Side-chain swaps in a minibinder for a bacterial hexapeptide transferase

The target is a bacterial transferase hexapeptide family protein.

Target sequence: MADKLYYLNKIMNGCDLYHEVNLPHYFTLDHPVGSVMGRAEYGEGFSFGQNCTVGNNKGIYPVLGENVRMCANSSIIGNCRIGDNVIIGANSGVKDEDVPDNSIVFGYSPHLIIKAKR

Starting minibinder sequence: GIVVTMRIDPKEGASKDDTRYFINSAIQLISAKRQNGLKGVTPETLKQEIEAIAEEYKLEVDIKELIIN

Folding the sequences together gives this model.
């Protein structure tokens, strides 16, 4: 079981020969069932819940700031610059769109509702 | 459910992708444990399994919090 899961994970993650991948040293897995964290830049303090996806669109990968939290069934896909201290709300998806620092995001691109965090 | 907070640091020889591979492998491990109804899973056994995956990717792991509920 473990060997097959290990091999599948390596294939799914791919190889990015042309991009430096900066991954966090400090992070939280919060019920991470069904989640896939693809190639991206991940800031420190990254946290994600269940059924979350971070992935590319047309070969462009997201850049996530510090203390980004992905709630259940959320996604960040493609050309996204996610600021520091951002929460991606449950059942919400950001695609090819930027999110400013200190935000809470609801809904789906291109019709996001972006609110300031307190 | 399972909540794990950890710090990871690369050992000598680790590639830049190893953290990403480790995270995705940890997700799959946790998913398999949940699918098996968390049978035989304790904080200590899960910690040991996560640490074993980290070793395969040449990463040092310091598990800060591990909650099974």

All structures and effects on binding described here are computed predictions rather than measurements.

1. M6I with R20Y yields a binder predicted to grip the target about as firmly as the starting design. In the binder's first strand, I6 keeps methionine's backbone hydrogen bond and side-chain contact with target F27. In its first helix, R20 lies against target L23, whereas Y20 meets target R39 and Y42 and hydrogen-bonds to the backbone of target A40. The effects may be small or may cancel, and the start remains the working design.

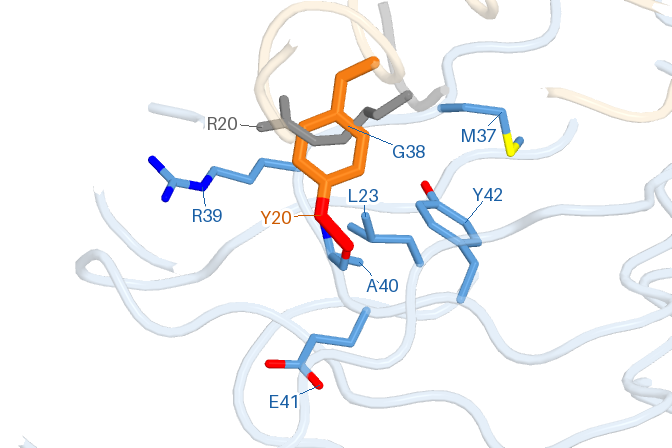
Binder swap R20Y near target L23, R39, A40 and Y42, with the old side chain gray, the new one orange and target residues blue. In every panel, a dashed line is a polar contact in that particular model; some don't hold up in repeat predictions, and the text doesn't count them.

2. I8P looks like a downgrade in predicted binding. Binder I8 rests against target H25 and F27 and shares a backbone hydrogen bond with H25, while the variant cannot be placed reliably on the target. Proline lacks an amide hydrogen and restricts the backbone, so it probably disrupts the strand pairing.

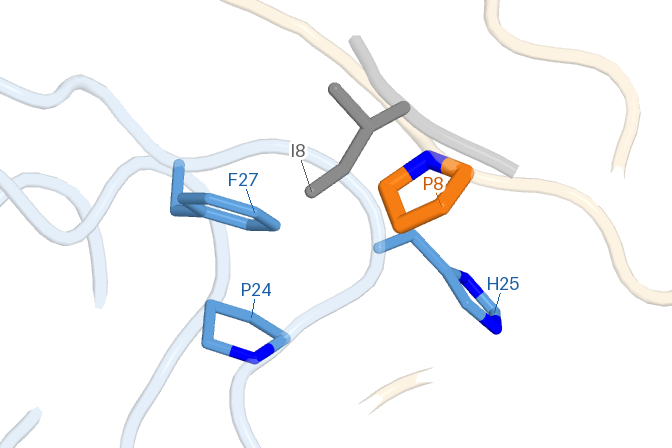
Binder swap I8P with target P24, H25 and F27.

3. Predicted binding after V4I and R7P is weaker. In the working design, binder V4 pairs its backbone with target L29 and binder R7 leans on target H25; with the swaps, the bound arrangement becomes uncertain. A proline within the strand is the natural suspect, but its effect cannot be separated from the isoleucine's.

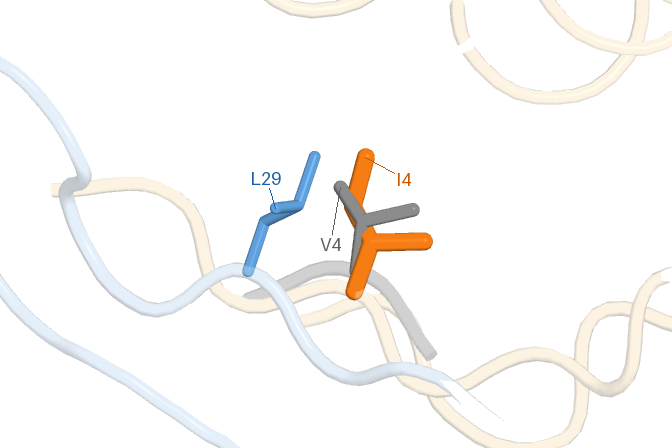
Binder swap V4I beside target L29.

4. The verdict on M6H is that it destabilizes the modelled complex. Binder M6 meets target F27 through both backbone and side chain, and no dependable binding position emerges with histidine. A flexible, nonpolar methionine plausibly suits that aromatic neighbor better than a polar ring does, which also fits the tolerance of isoleucine in design 1.

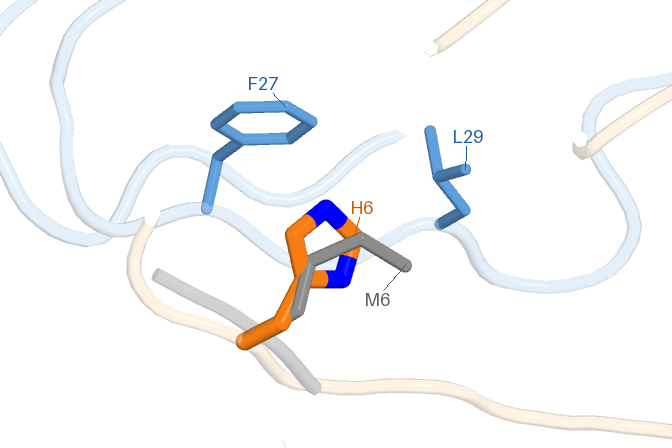
Binder swap M6H with target F27 and L29.

5. V4E gives a binder expected to hold the target less firmly than the working design. Binder V4 hydrogen-bonds to the backbone of target L29, but the glutamate version has no clear placement. A charge beside leucine is probably costly, and glutamate also favors strands less than valine does.

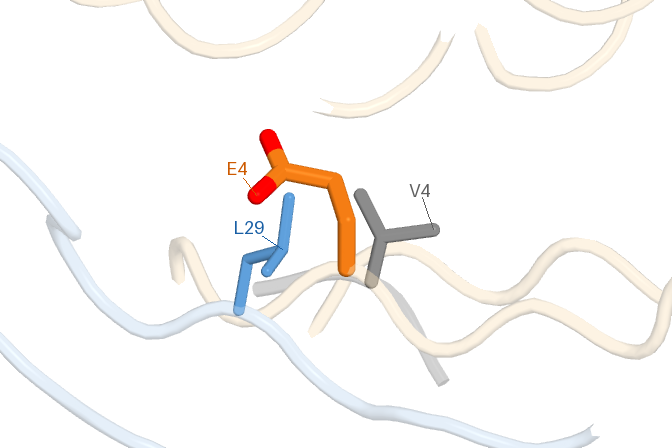
Binder swap V4E beside target L29.

6. Checked computationally, E56F looks like a step down. Binder E56, in the second helix, has no consistent target contact, yet the variant's fit to the target becomes doubtful. The contacts do not explain this loss.

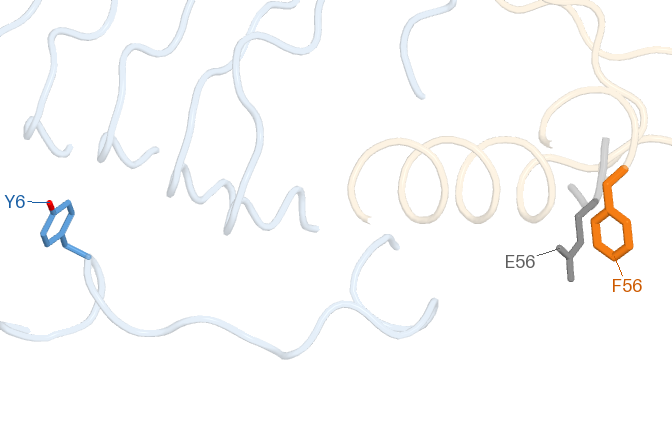
Binder swap E56F with target Y6.

7. Binding after Y57V is predicted to be weaker. Binder Y57 also lies in the second helix without a lasting target contact, and again the variant's position is uncertain. Replacing a large ring with a small residue that favors helices poorly might disturb the binder's own fold, though the contacts offer no evidence.

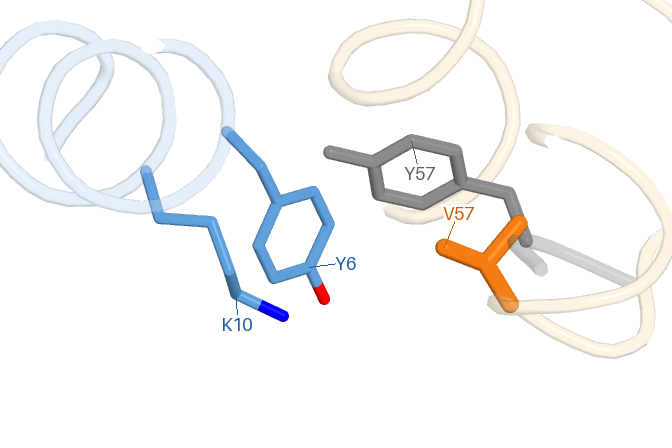
Binder swap Y57V, with the variant laid onto the earlier design's pose, alongside target Y6 and K10.

8. I8V is judged stabilizing for predicted binding. Binder V8 keeps the backbone pairing with target H25 and the contact with target F27, but trades isoleucine's packing against H25 for further backbone hydrogen bonding to it. The binder shifts, and its T19 leaves target L23. The shorter nonpolar side chain may let the strand settle more favorably. I8V enters the working design.

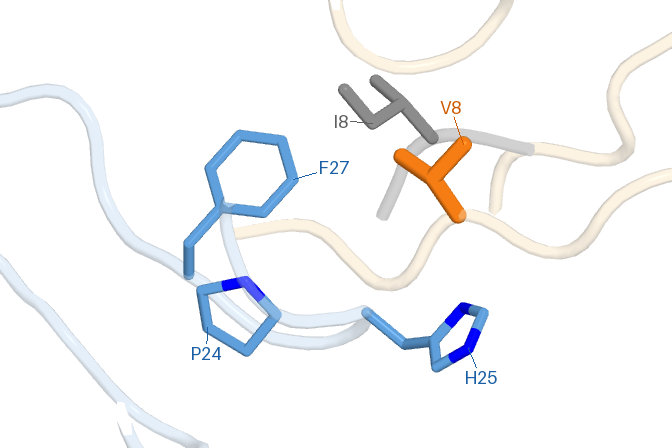
Binder swap I8V with target P24, H25 and F27.

9. R7K with S31E yields a looser predicted grip than the working design has. Binder R7 lies along target H25, whereas K7 only grazes target H25 and Y26. In the first helix, binder E31 makes fuller contact with target V33 than serine does. Losing arginine's flat guanidinium group beside histidine could hurt, as could placing a charge beside valine; this pair cannot distinguish the two.

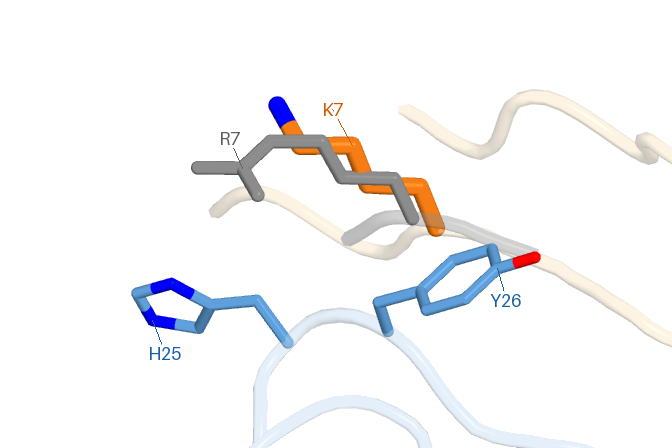
Binder swap R7K with target H25 and Y26.

10. N24D looks like a wash in the predictions. Binder N24, in the first helix, has no regular partner on the target here, and D24 merely brushes target C15 and L17. The similarly sized aspartate probably stays exposed enough for its charge to matter little. The working design keeps asparagine.

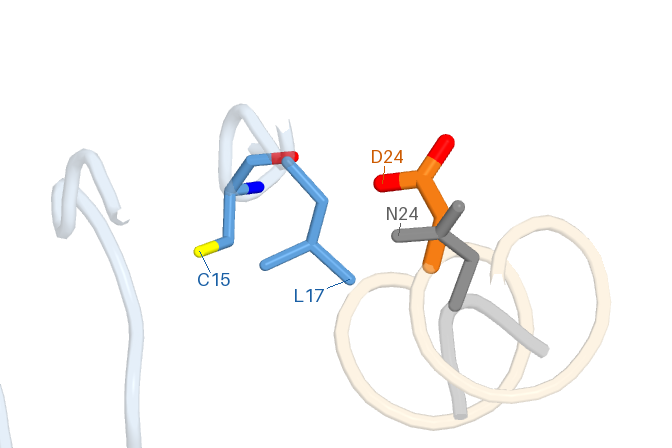
Binder swap N24D with target C15 and L17.

11. Computed binding after V4Q and D9Q is far weaker. Beforehand, binder V4 pairs with target L29 and binder D9 lightly touches target H25; afterward, no trustworthy complex emerges. A polar residue at binder position 4 echoes design 5, but the loss of aspartate may contribute as well.

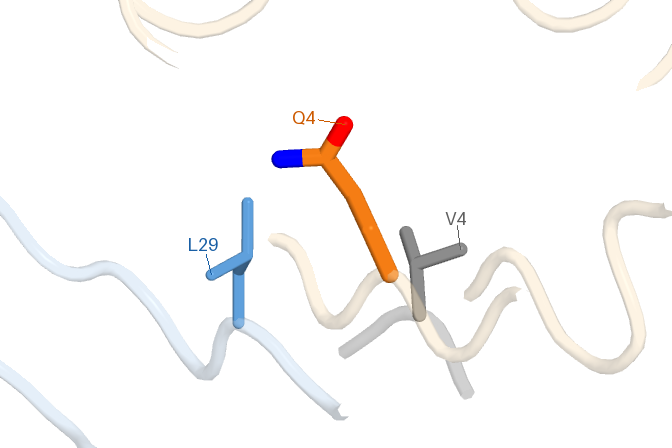
Binder swap V4Q beside target L29.

12. V4T comes out as destabilizing for modelled binding. Binder T4 retains valine's backbone hydrogen bond with target L29, so the pairing does not explain the loss. Threonine has nearly valine's shape, with a hydroxyl replacing a methyl, which suggests that this position needs nonpolar character.

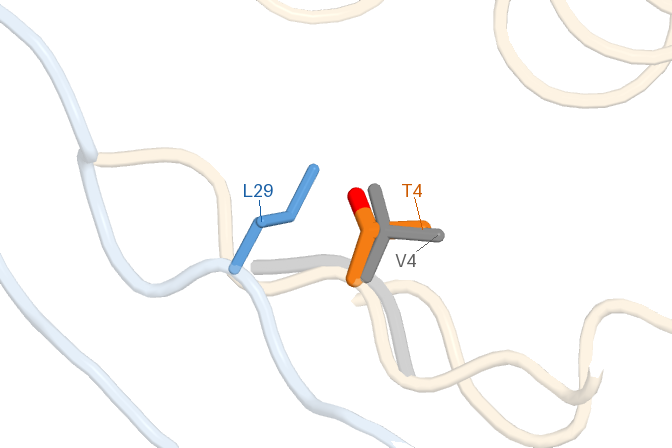
Binder swap V4T beside target L29.

13. T19Q produces a binder predicted to grip more firmly than the working design. Binder T19, in the first helix, has no persistent target contact, while Q19 hydrogen-bonds to the backbone of target P24. Binder R20 also comes to rest on target L17. Glutamine's extra length probably lets its amide reach a loop backbone that threonine cannot. T19Q is carried forward with I8V.

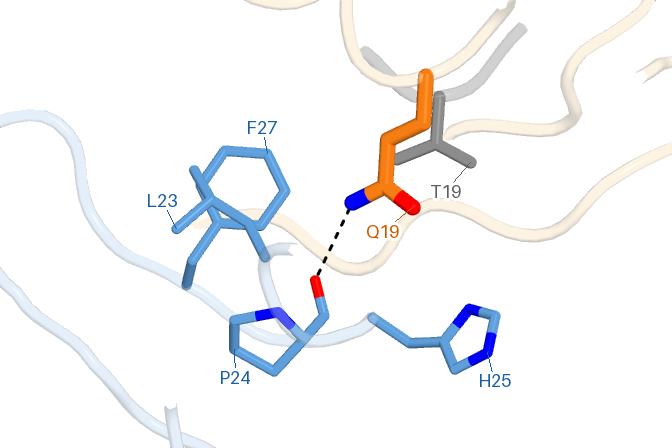
Binder swap T19Q with target L23, P24, H25 and F27.

14. D9P looks like a large downgrade in computed binding. Binder position 9 only skims target H25 with either side chain, but its neighbors rearrange: binder P10 moves against H25 and binder R7 loses its hold there. Consecutive prolines may force this part of the strand into an unhelpful shape, or aspartate itself may matter, since design 11 also removes it.

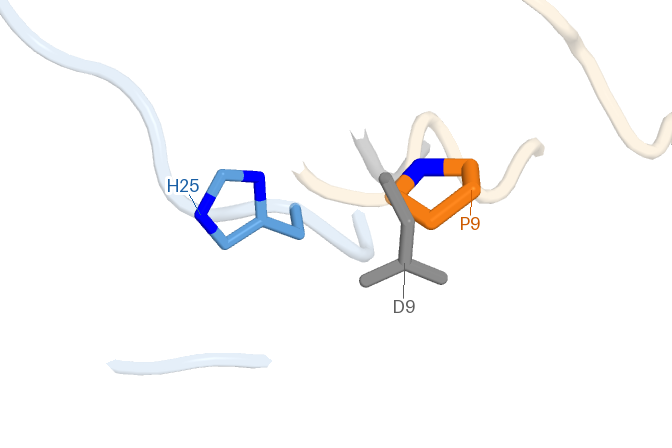
Binder swap D9P beside target H25.

15. Expected binding after Q28V is about the same. Binder Q28, in the first helix, sits against target K10, while V28 makes only a glancing contact with target L5. The lysine contact therefore seems dispensable, and the swap is not kept.

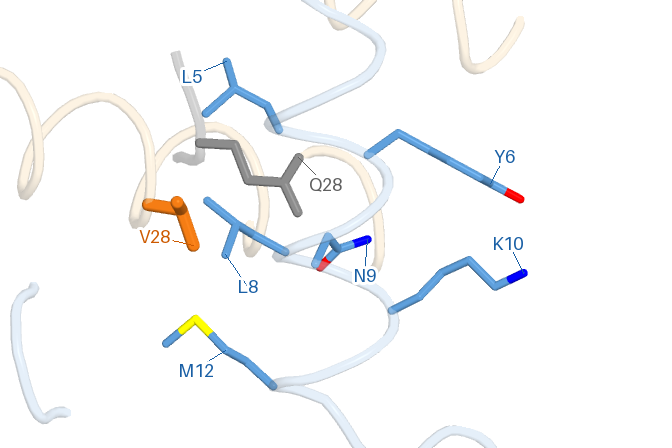
Binder swap Q28V with target L5, Y6, L8, N9, K10 and M12.

16. The prediction for P10V is strongly destabilizing for binding. Binder P10 has only a faint contact with target H25, which V10 does not maintain, and binder V8 loses the added hydrogen bonding to H25 seen in design 8. Proline's rigidity at this position probably holds the nearby backbone in a useful shape.

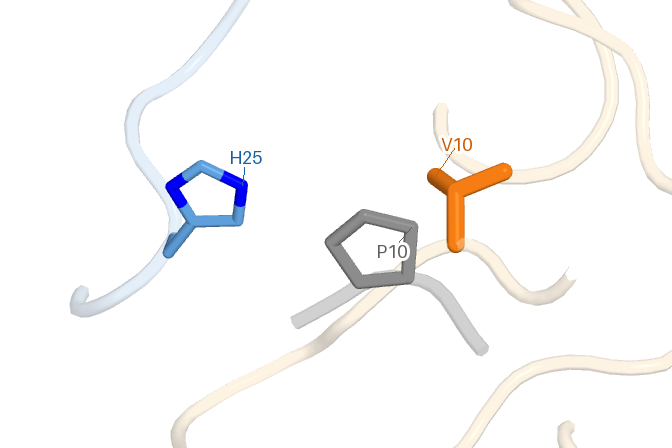
Binder swap P10V beside target H25.

17. I30V leaves a binder modelled to grip less firmly than the working design. Binder I30, in the first helix, just reaches target L29, whereas V30 keeps no regular contact, and binder R20 loses target L17. Isoleucine's extra carbon may help seat the helix against this nonpolar surface.

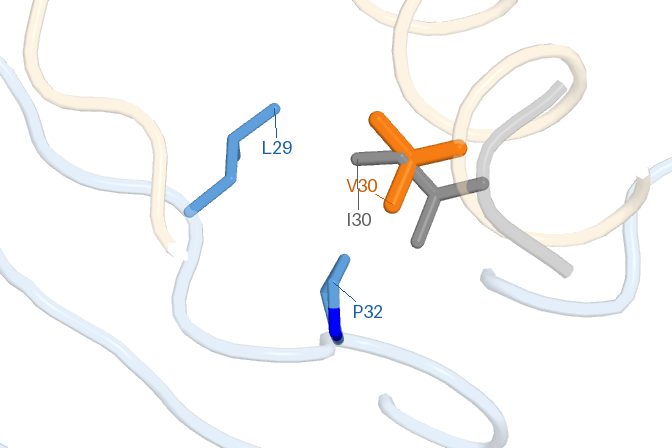
Binder swap I30V with target L29 and P32.

18. V3R with A26V looks like an upgrade in predicted binding. Binder V3 contacts target D30, and the longer R3 spans target T28 and D30, bringing a positive charge near the aspartate. In the first helix, binder position 26 touches target L29 only lightly before and after, while binder V4 now nestles against that leucine. Charge complementarity and tighter packing may both help, but neither swap is tested alone. Both join the working design.

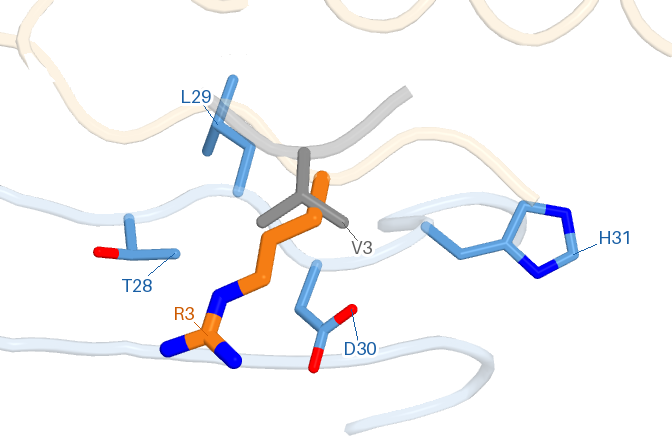
Binder swap V3R with target T28, L29, D30 and H31.

19. Predicted binding after N24S is essentially unchanged. Binder N24 by now rests against target L17, a contact that S24 lacks. Binder R20 and I23 also leave L17, with R20 instead lying against target Y18 and hydrogen-bonding to its backbone, and binder R3 comes near the like charge of target R69. These gains and losses may offset one another, and the swap is not kept.

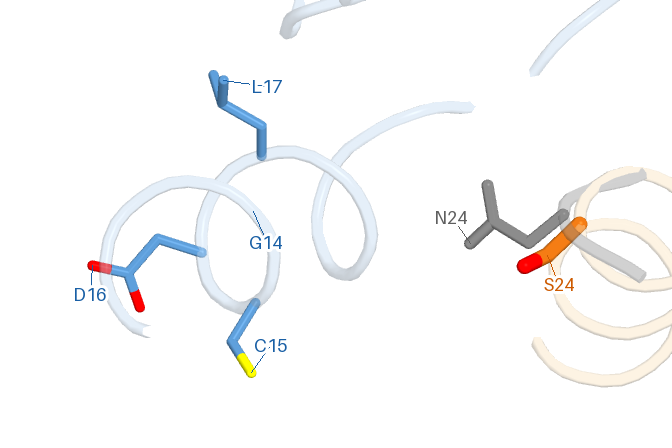
Binder swap N24S with target G14, C15, D16 and L17.

The best overall is design 18, which carries V3R, I8V, T19Q and A26V. It is predicted to bind far better than the start, and its interface is modelled with confidence.

Final sequence: GIRVTMRVDPKEGASKDDQRYFINSVIQLISAKRQNGLKGVTPETLKQEIEAIAEEYKLEVDIKELIIN

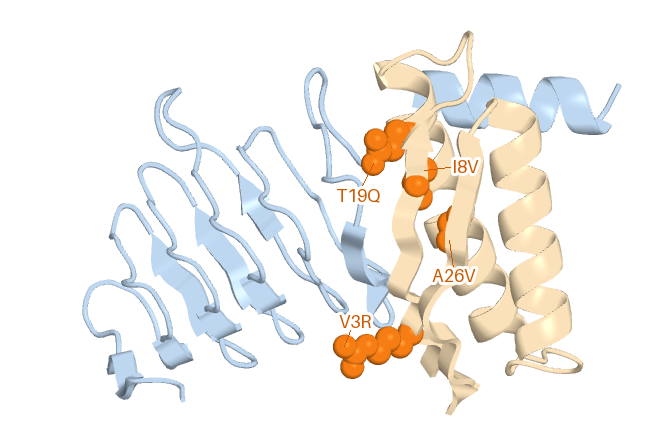
The whole final complex, with the target pale blue, the binder pale orange and the side chains that differ from the start as orange spheres.

The predictions favor a binder whose first strand pairs with the target's backbone, binder positions 2, 4, 6 and 8 meeting target H31, L29, F27 and H25 respectively. Nonpolar side chains suit this face: valine at 4, methionine or possibly isoleucine at 6, and valine over isoleucine at 8. Between them, binder T5 contacts target Y26 and hydrogen-bonds to target T28. Arginines appear suitable at binder position 3, beside target D30, and at 7, beside target H25, though both are changed only in paired swaps.

The binder's first helix supplies the rest of the interface. The predictions favor glutamine at 19, reaching the backbone of target L23 and P24, and retain isoleucines at 23, 27 and 30 over the nonpolar surface of target L17, L23, F27, L29 and P32. Binder R20 meets target L17, binder R34 hydrogen-bonds to target H31, and valine is accommodated at binder position 26. Binder positions 24 and 28 tolerate the swaps tried.

Within the binder, the predictions argue against polar or charged residues at 4, histidine at 6, a shorter side chain at 30, and proline at 8, 9 or probably 7. They favor keeping its existing P10, probably D9, and also E56 and Y57, even though these make little or no contact with the target.